# A minibinder on the helical face of an ATP-binding protein

The binder covered a largely helical surface of an ATP-binding protein from the Terrabacteria group. One target helix offered aromatic and aliphatic side chains with arginines at one end, while another presented a row of acidic residues.

Target sequence: MAQDRITLTVPSRPEYAKTVRMTAAAIVSRTSLPYDEVDDIRIAAEELFVYACDHSPHEGEVEVEFLIDESNVQIRATLGDAARVADEDAERRAAYATFILGAVCDHFEMSSDDRGTHLTVIKNLPEDQGATESNDGEG

Starting binder, 67 residues: QRPFKSEDSEKVKEALKELIRLLREIAKGDFSDEKEERVEELLEILFGSEEERDYFKEHRLERFALQ

Predicted starting complex, target first:
């Protein structure tokens, strides 16, 4: 099971949100996701990136990874060690982002480790049709 | 602290899913009076004030259109 990984590093400024959105659309347009779910990924990528910008140093960068295999598409934004507390407008945007990500993705989580704070969303790919009967009998 | 009128998170998620689907259809040119009415209903379900609806429209709706 091969996982493709595409990494995009952009300045942490919202004016690059369109670049992230377009990259996400291009990457996932070749998956088995229906068109509306590809659009869900575009929405998620942009919300994730803007969230990351709001919580990153103004002169920093955001690393966005796209991880794709037969089971799902994952998007991961990494804020690094220098994540900052968002201002009032950014907190308002973050609150909306959390609900939107929950509505368009199958899974959303935030985590932290020694590399920084990570925001991860997962969109599951559709199952194959018509092949469930098979039977080897064991795995 | 909640950005939406309802405290029922599942109701909010379902309303957002439907809203996003309708806006996507409209952006593709598949629109009708019924769809526009439903969009208004969903915005009223989601937001308790005109100020909050306007904030959401100004900062989020363009992202839901196909580009």
């Amino acid at each position: 099971m091969a996982q493709d990984r595409i990494t995009l590093t952009v300045p942490s400024r919202p004016e690059y949100a369109k670049t992230v959105r377009m990259t996400a659309a291009a990457i996932v347009s070749r998956t088995s996701l229906p068109y509306d779910e590809v659009d869900d990924i575009r929405i998620a990528a942009e919300e994730l990136f803007v969230y990351a910008c709001d919580h990153s140093p103004h002169e920093g960068e955001v690393e966005v990874e796209f991880l794709i295999d037969e089971s799902n598409v994952q998007i991961r934004a990494t804020l690094g060690d220098a994540a900052r507390v968002a201002d009032e407008d950014a907190e308002r945007r973050a609150a909306y982002a959390t609900f939107i990500l929950g509505a368009v993705c199958d899974h959303f989580e935030m985590s932290s480790d020694d590399r920084g704070t990570h925001l991860t969303v997962i969109k599951n790919l559709p199952e194959d049709q018509g092949a469930t009967e098979s039977n080897d009998g064991e795995g | 602290q909640r950005p939406f009128k309802s405290e029922d998170s599942e109701k909010v998620k379902e309303a957002l899913k439907e809203l996003i689907r309708l806006l996507r259809e409209i952006a593709k040119g598949d629109f009708s009076d019924e769809k526009e009415e439903r969009v208004e209903e969903l915005l009223e379900i989601l937001f308790g004030s005109e100020e909050e609806r306007d904030y959401f429209k100004e900062h989020r709706l363009e992202r839901f259109a196909l580009q």

All structures and outcomes here were computed rather than measured, so every effect on binding is a prediction.

At the start, the binder's N-terminal loop and helices 1 and 3 surrounded target Y96, F99 and I100, and its basic residues paired with target acids from D36 to E47. Each trial made substitutions in the incumbent, the best binder so far, and was compared with it.

## The rim and the aromatic patch

Trial 1 combined S9→E in helix 1 with L66→W in helix 3 and scored about level with the incumbent, which was retained. Either residue at position 9 only grazed target F99. L66 had rested against target D39, whereas tryptophan merely brushed target R21 and R42, so its larger surface apparently found little to cover.

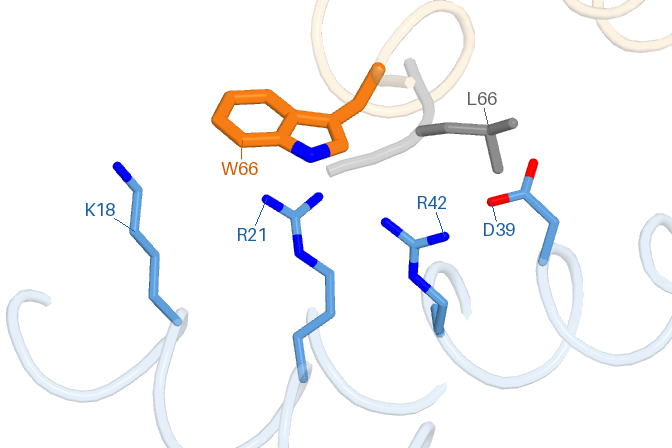
L66→W near target K18, R21, D39 and R42, with the old side chain gray, the new one orange and target residues blue. Only one of the repeated predictions is pictured each time, with dashes for its possible hydrogen bonds; the discussion ignores those that don't recur across predictions.

Trial 2, R2→A in the N-terminal loop with V12→G in helix 1, was predicted to bind worse. V12 had packed against target F99, which R2 only skimmed, and the variant could not be placed reliably. Glycine removes a hydrophobic side chain and tends to loosen a helix, making it the likelier cause, though neither substitution was tested alone.

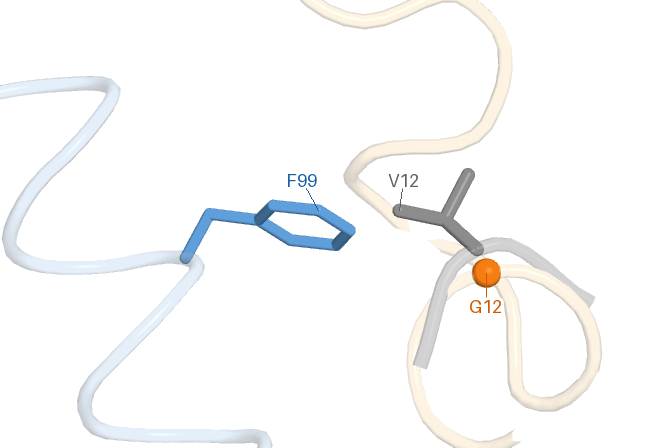
V12→G beside target F99.

In trial 3, V12→I and Y55→H together scored below the incumbent. Y55, in helix 3, had lain against target R92 and Y96, and no dependable binding mode emerged after the change. Histidine may have covered those residues less well, or isoleucine may have crowded target F99.

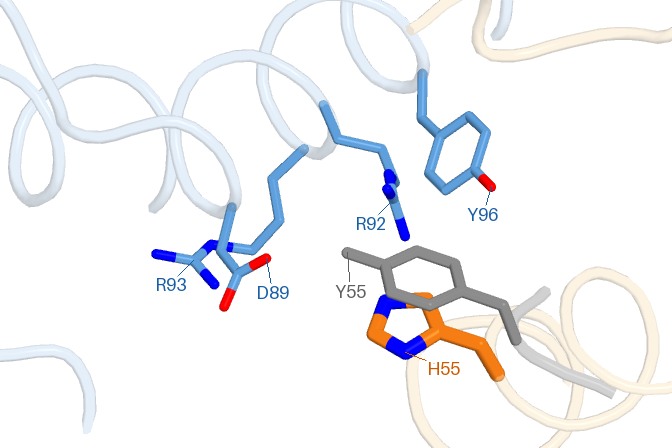
Y55→H with target D89, R92, R93 and Y96.

## Polar contacts along helix 3

Trial 4 introduced R60→Q and R63→Y, a pair expected to reduce affinity. Both arginines had formed salt bridges to target E47, and R63 also to E46. The variant's placement was uncertain, but neutral side chains would plausibly complement this acidic patch less well.

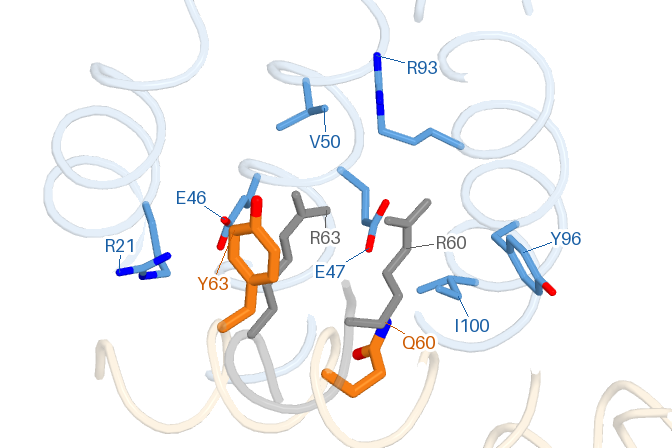
R60→Q and R63→Y laid onto the earlier pose, near target E46, E47, R93 and I100.

With E52→D and L66→A, trial 5 scored above the incumbent, and both substitutions were carried forward. E52 had hydrogen-bonded to target Y96; the shorter aspartate instead formed a salt bridge with target R92. Position 66 exchanged leucine packing against target D39 for a backbone hydrogen bond to target R42. Either new polar contact could explain the gain.

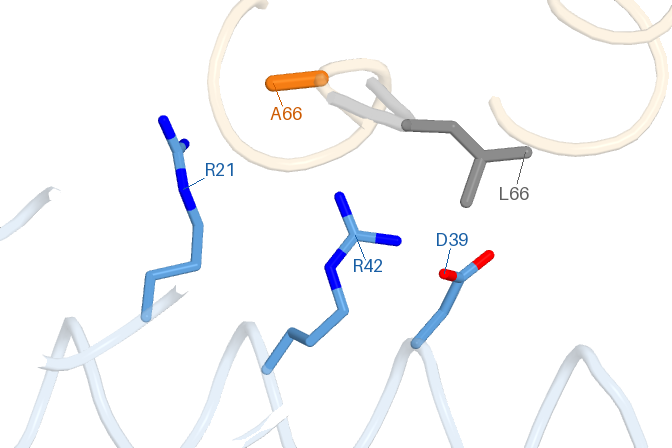
L66→A near target R21, D39 and R42.

## The target helix from R92 to A103

Trial 6 made L16→I in helix 1 and was predicted to bind worse. Isoleucine kept leucine's contacts with target F99 and I100 and added A103. However, the binder shifted, and its P3 and F4 left target Y96. Branching nearer the backbone may have forced that move, which a new salt bridge from binder K17 to target D40 apparently did not repay.

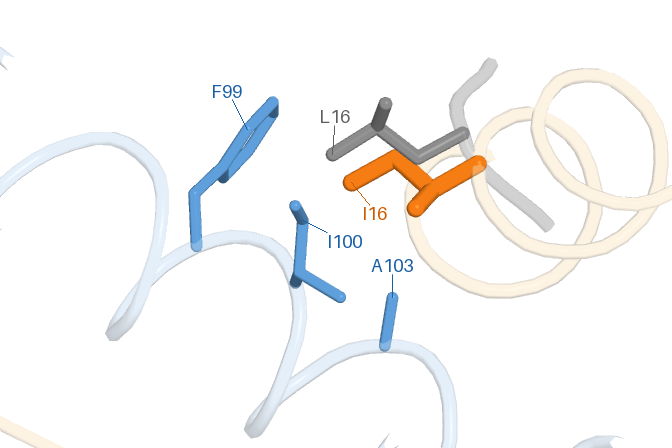
L16→I among target F99, I100 and A103.

D52→M, in trial 7, scored far below the incumbent. Methionine could not reproduce the salt bridge to target R92, and the modeled complex became unreliable. This lone substitution suggested that a hydrophobic chain was a poor replacement for the carboxylate.

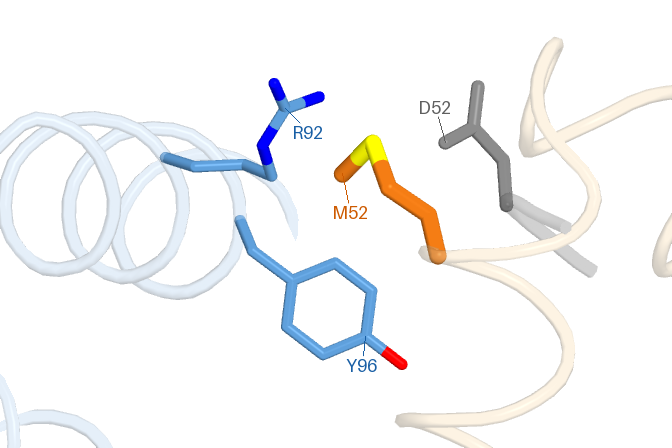
D52→M beside target R92 and Y96.

Trial 8 tested K13→F in helix 1, which was expected to reduce affinity. Lysine had lain over target G102 and A103, while phenylalanine touched F99 and G102. An added aromatic contact was therefore no guarantee of improvement, and the contacts alone did not explain the loss.

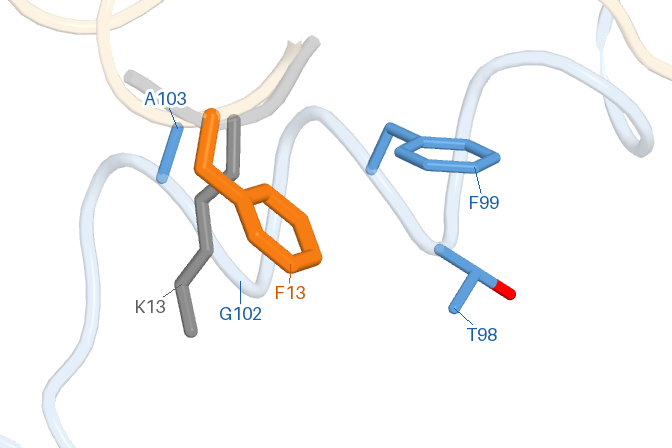
K13→F with target T98, F99, G102 and A103.

Trial 9 paired P3→I in the N-terminal loop with R60→V and scored below the incumbent. I3 retained target A95 and F99 but lost Y96, as did binder F4. V60 still reached target I100, but gave up the salt bridge to E47 and the hydrogen bond to the R93 backbone. These losses apparently outweighed gains elsewhere, including a salt bridge from binder E51 to target R92.

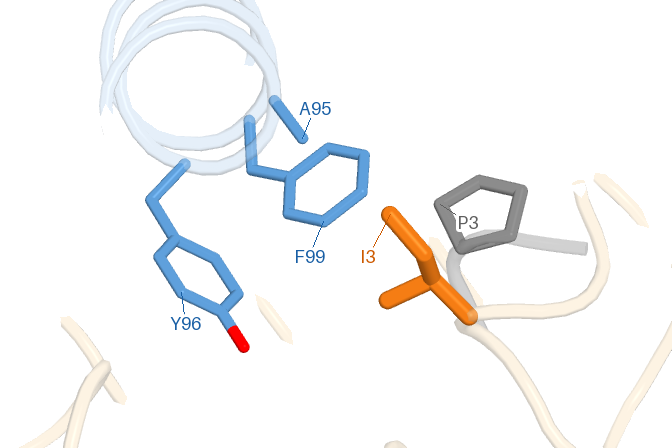
P3→I near target A95, Y96 and F99, with the old binder laid onto the new pose.

The D52→N variant of trial 10 was predicted to bind far worse. It had no trustworthy position on the target. Asparagine nearly matches aspartate in size and shape but is neutral, so this result, alongside methionine's, pointed to negative charge as the useful feature opposite target R92.

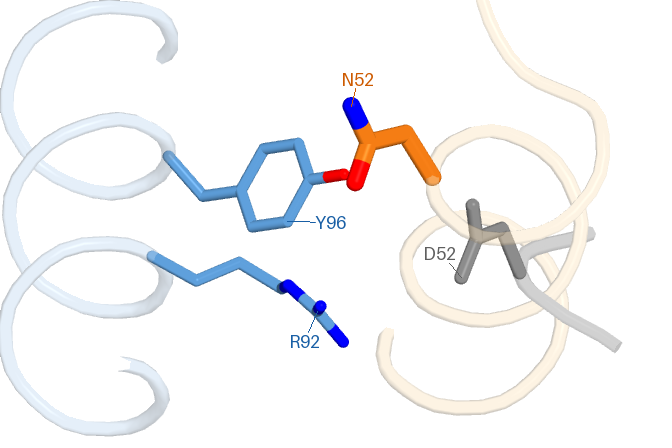
D52→N beside target R92 and Y96.

In trial 11, Y55→V with F56→L was expected to reduce affinity sharply. Both helix 3 rings had packed against target Y96, with Y55 also covering target R92 and F56 reaching target I100. No convincing complex was found, perhaps because smaller aliphatic side chains could not fill the same space.

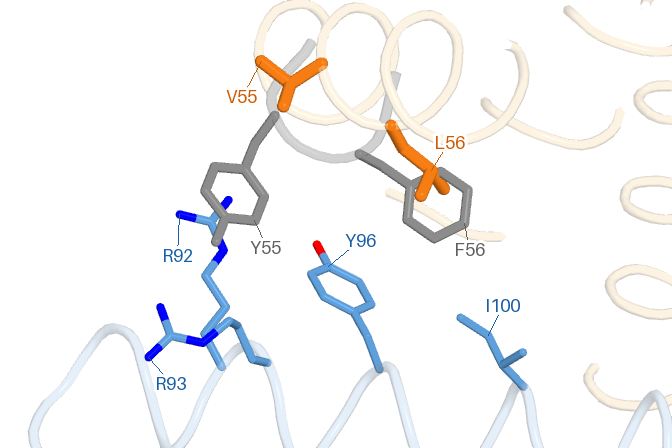
Y55→V and F56→L laid onto the earlier pose, with target R92, R93, Y96 and I100.

## The acidic helix and the binder's N-terminal region

Trial 12, R60→E with A66→D, scored far below the incumbent. R60 had paired with target E47, and A66 had made a backbone hydrogen bond to target R42. The new arrangement was unresolved, but adding two carboxylates near an acidic helix probably replaced attraction with repulsion.

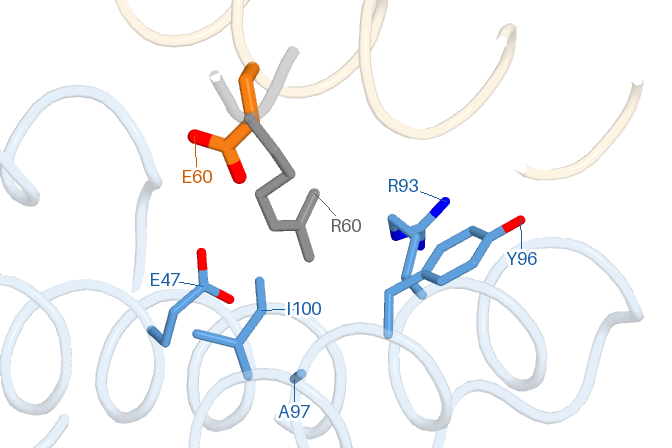
R60→E near target E47, R93, Y96 and I100.

R21→K in helix 1 left predicted affinity essentially unchanged in trial 13 and was not kept. The binder's arginine had only just reached target D36, and lysine made no consistent contact. A peripheral position seemed to tolerate this exchange of one positive residue for another.

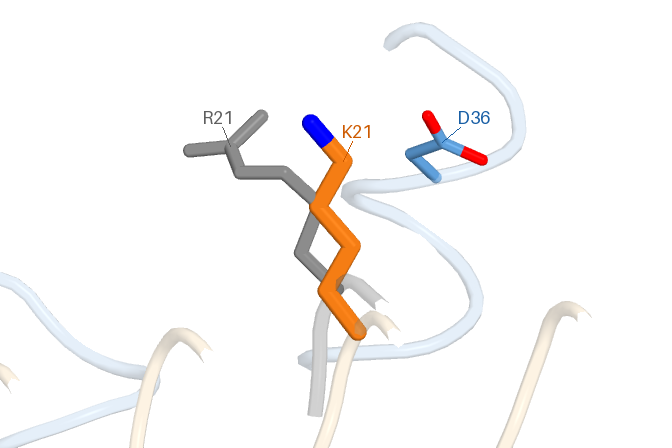
Binder R21→K near target D36.

Trial 14 made P3→R, which was predicted to bind far better and became the incumbent. Proline had touched target A95, Y96 and F99; arginine packed against Y96 and sat close to target R92, a like charge. Those local contacts hardly explained the gain, but the whole binder also shifted. Its F4 gained target A95, and its K13 left target G102 to pair with D40, while its R24 lost target D39. The benefit may have come from this repositioning.

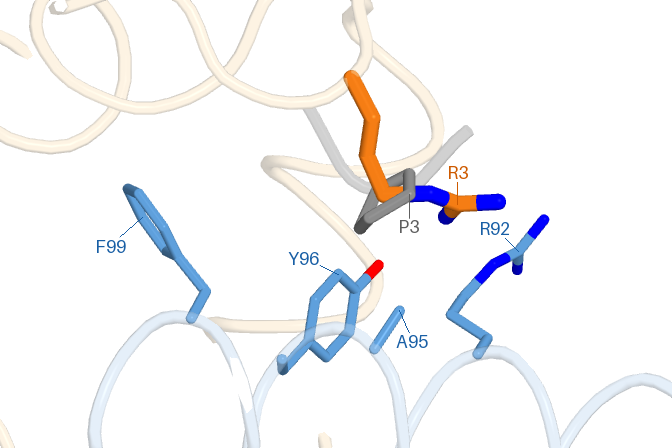
P3→R with target R92, A95, Y96 and F99.

In trial 15, K13→R was expected to enhance affinity and was adopted. Lysine had formed a salt bridge with target D40, whereas arginine engaged both D36 and D40. Its broad guanidinium group probably suited the neighboring carboxylates, although, like lysine, it lay near the positive target K123.

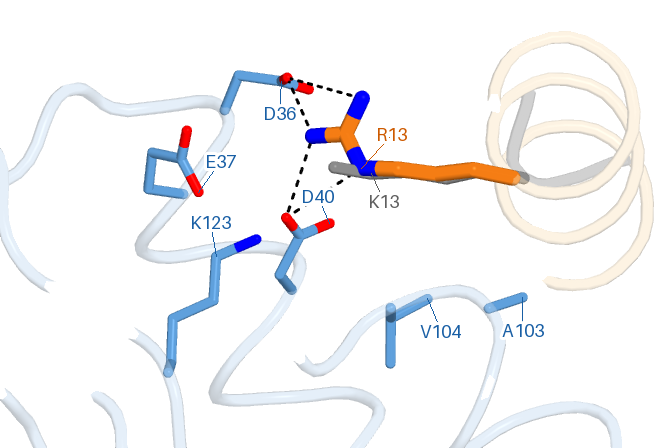
K13→R near target D36, E37, D40 and K123.

## Aromatic residues and their polar neighbors

Trial 16 combined R13→Y with Y55→F and scored far below the incumbent. Tyrosine at position 13 could not keep the salt bridges to target D36 and D40. Phenylalanine preserved the ring at 55 but lacked the hydroxyl that had probably supplied a hydrogen bond to target R93. The variant had no reliable pose, and the two effects could not be separated.

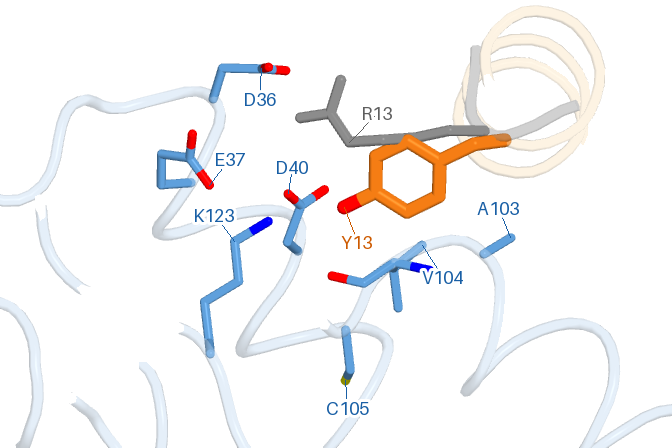
R13→Y laid onto the earlier pose, near target D36, D40, V104 and K123.

F4→D and R13→Y, in trial 17, were together predicted to bind far worse. Loop residue F4 had nestled against target A95, Y96 and F99, a largely nonpolar site ill suited to aspartate, and the charge facing target D36 and D40 was again removed. Either change might explain why the binder could no longer be positioned with confidence.

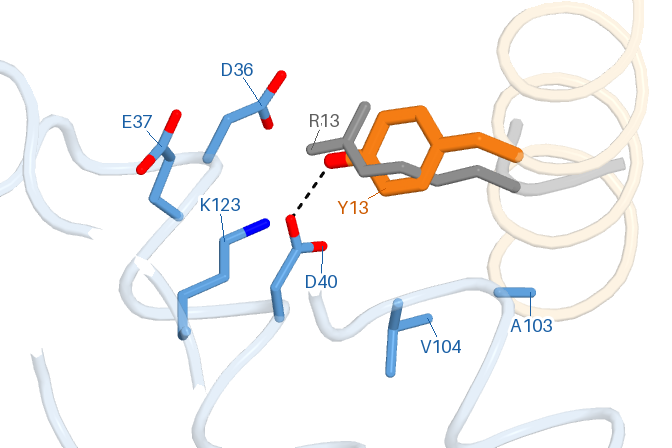
R13→Y with target D36, E37, D40 and K123.

Trial 18 tested F56→Q alone, and a large reduction in affinity was expected. Phenylalanine had packed against target Y96 and I100, while the glutamine variant settled into no clear binding mode. A flexible polar side chain presumably could not stand in for the ring on this hydrophobic patch.

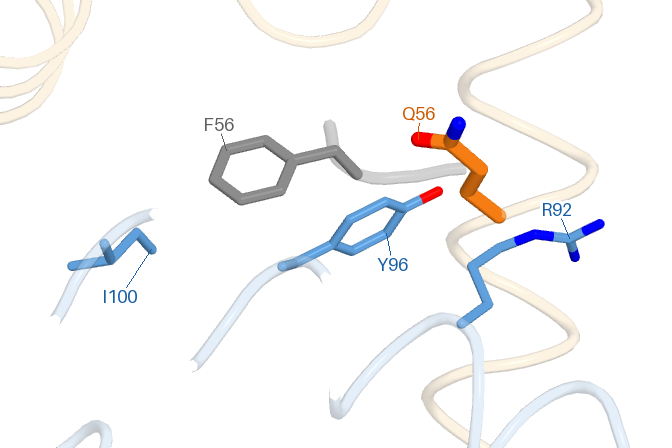
F56→Q laid onto the earlier pose, beside target R92, Y96 and I100.

Trial 19 joined S9→P in helix 1 to H59→D in helix 3; the pair scored above the incumbent and was kept. Neither residue at position 9 held a lasting target contact, and both residues at 59 lay against target R93. Binder Y55 left R93 and moved its hydrogen bond to target D89. Aspartate may have complemented the arginine's charge, or proline may have stiffened the start of helix 1, but neither effect was isolated.

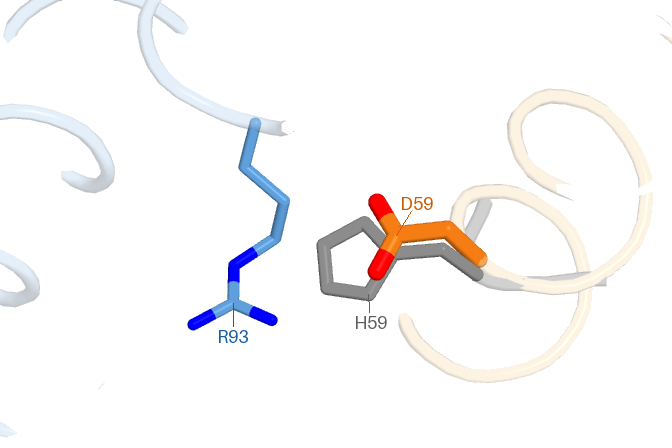
H59→D beside target R93.

## The whole interface

The best design came from trial 19 and scored far above the start. It carried P3→R, S9→P, K13→R, E52→D, H59→D and L66→A, and its interface was modeled with confidence.

Final sequence: QRRFKSEDPEKVREALKELIRLLREIAKGDFSDEKEERVEELLEILFGSEEDRDYFKEDRLERFAAQ

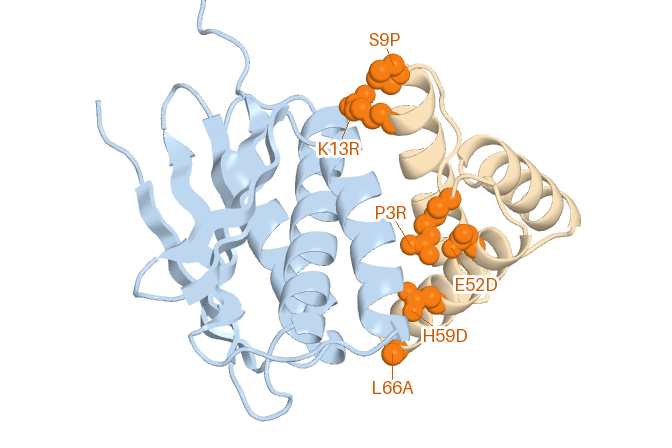
The final complex, with the target pale blue, the binder pale orange and side chains that differ from the start as orange spheres.

The predictions favored a hydrophobic center over target Y96, F99 and I100, built from aromatic binder residues at 4, 55 and 56 and aliphatic ones at 12, 16 and 20. Single substitutions supported phenylalanine over glutamine at 56 and leucine over isoleucine at 16.

Around that center, they favored complementary charges: aspartate at binder position 52 facing target R92, arginine at 13 between target D36 and D40, and, on the evidence of paired substitutions, arginines at 60 and 63 facing target E47 and E46. Binder K17 also paired with the acidic helix in the final model. Arginine at binder position 3 was strongly favored, possibly through its effect on the overall pose.

The changes to avoid, by these predictions, were neutralizing position 52, putting an aromatic residue at 13, stripping the central rings, and removing or reversing the positive charges facing the acidic helix.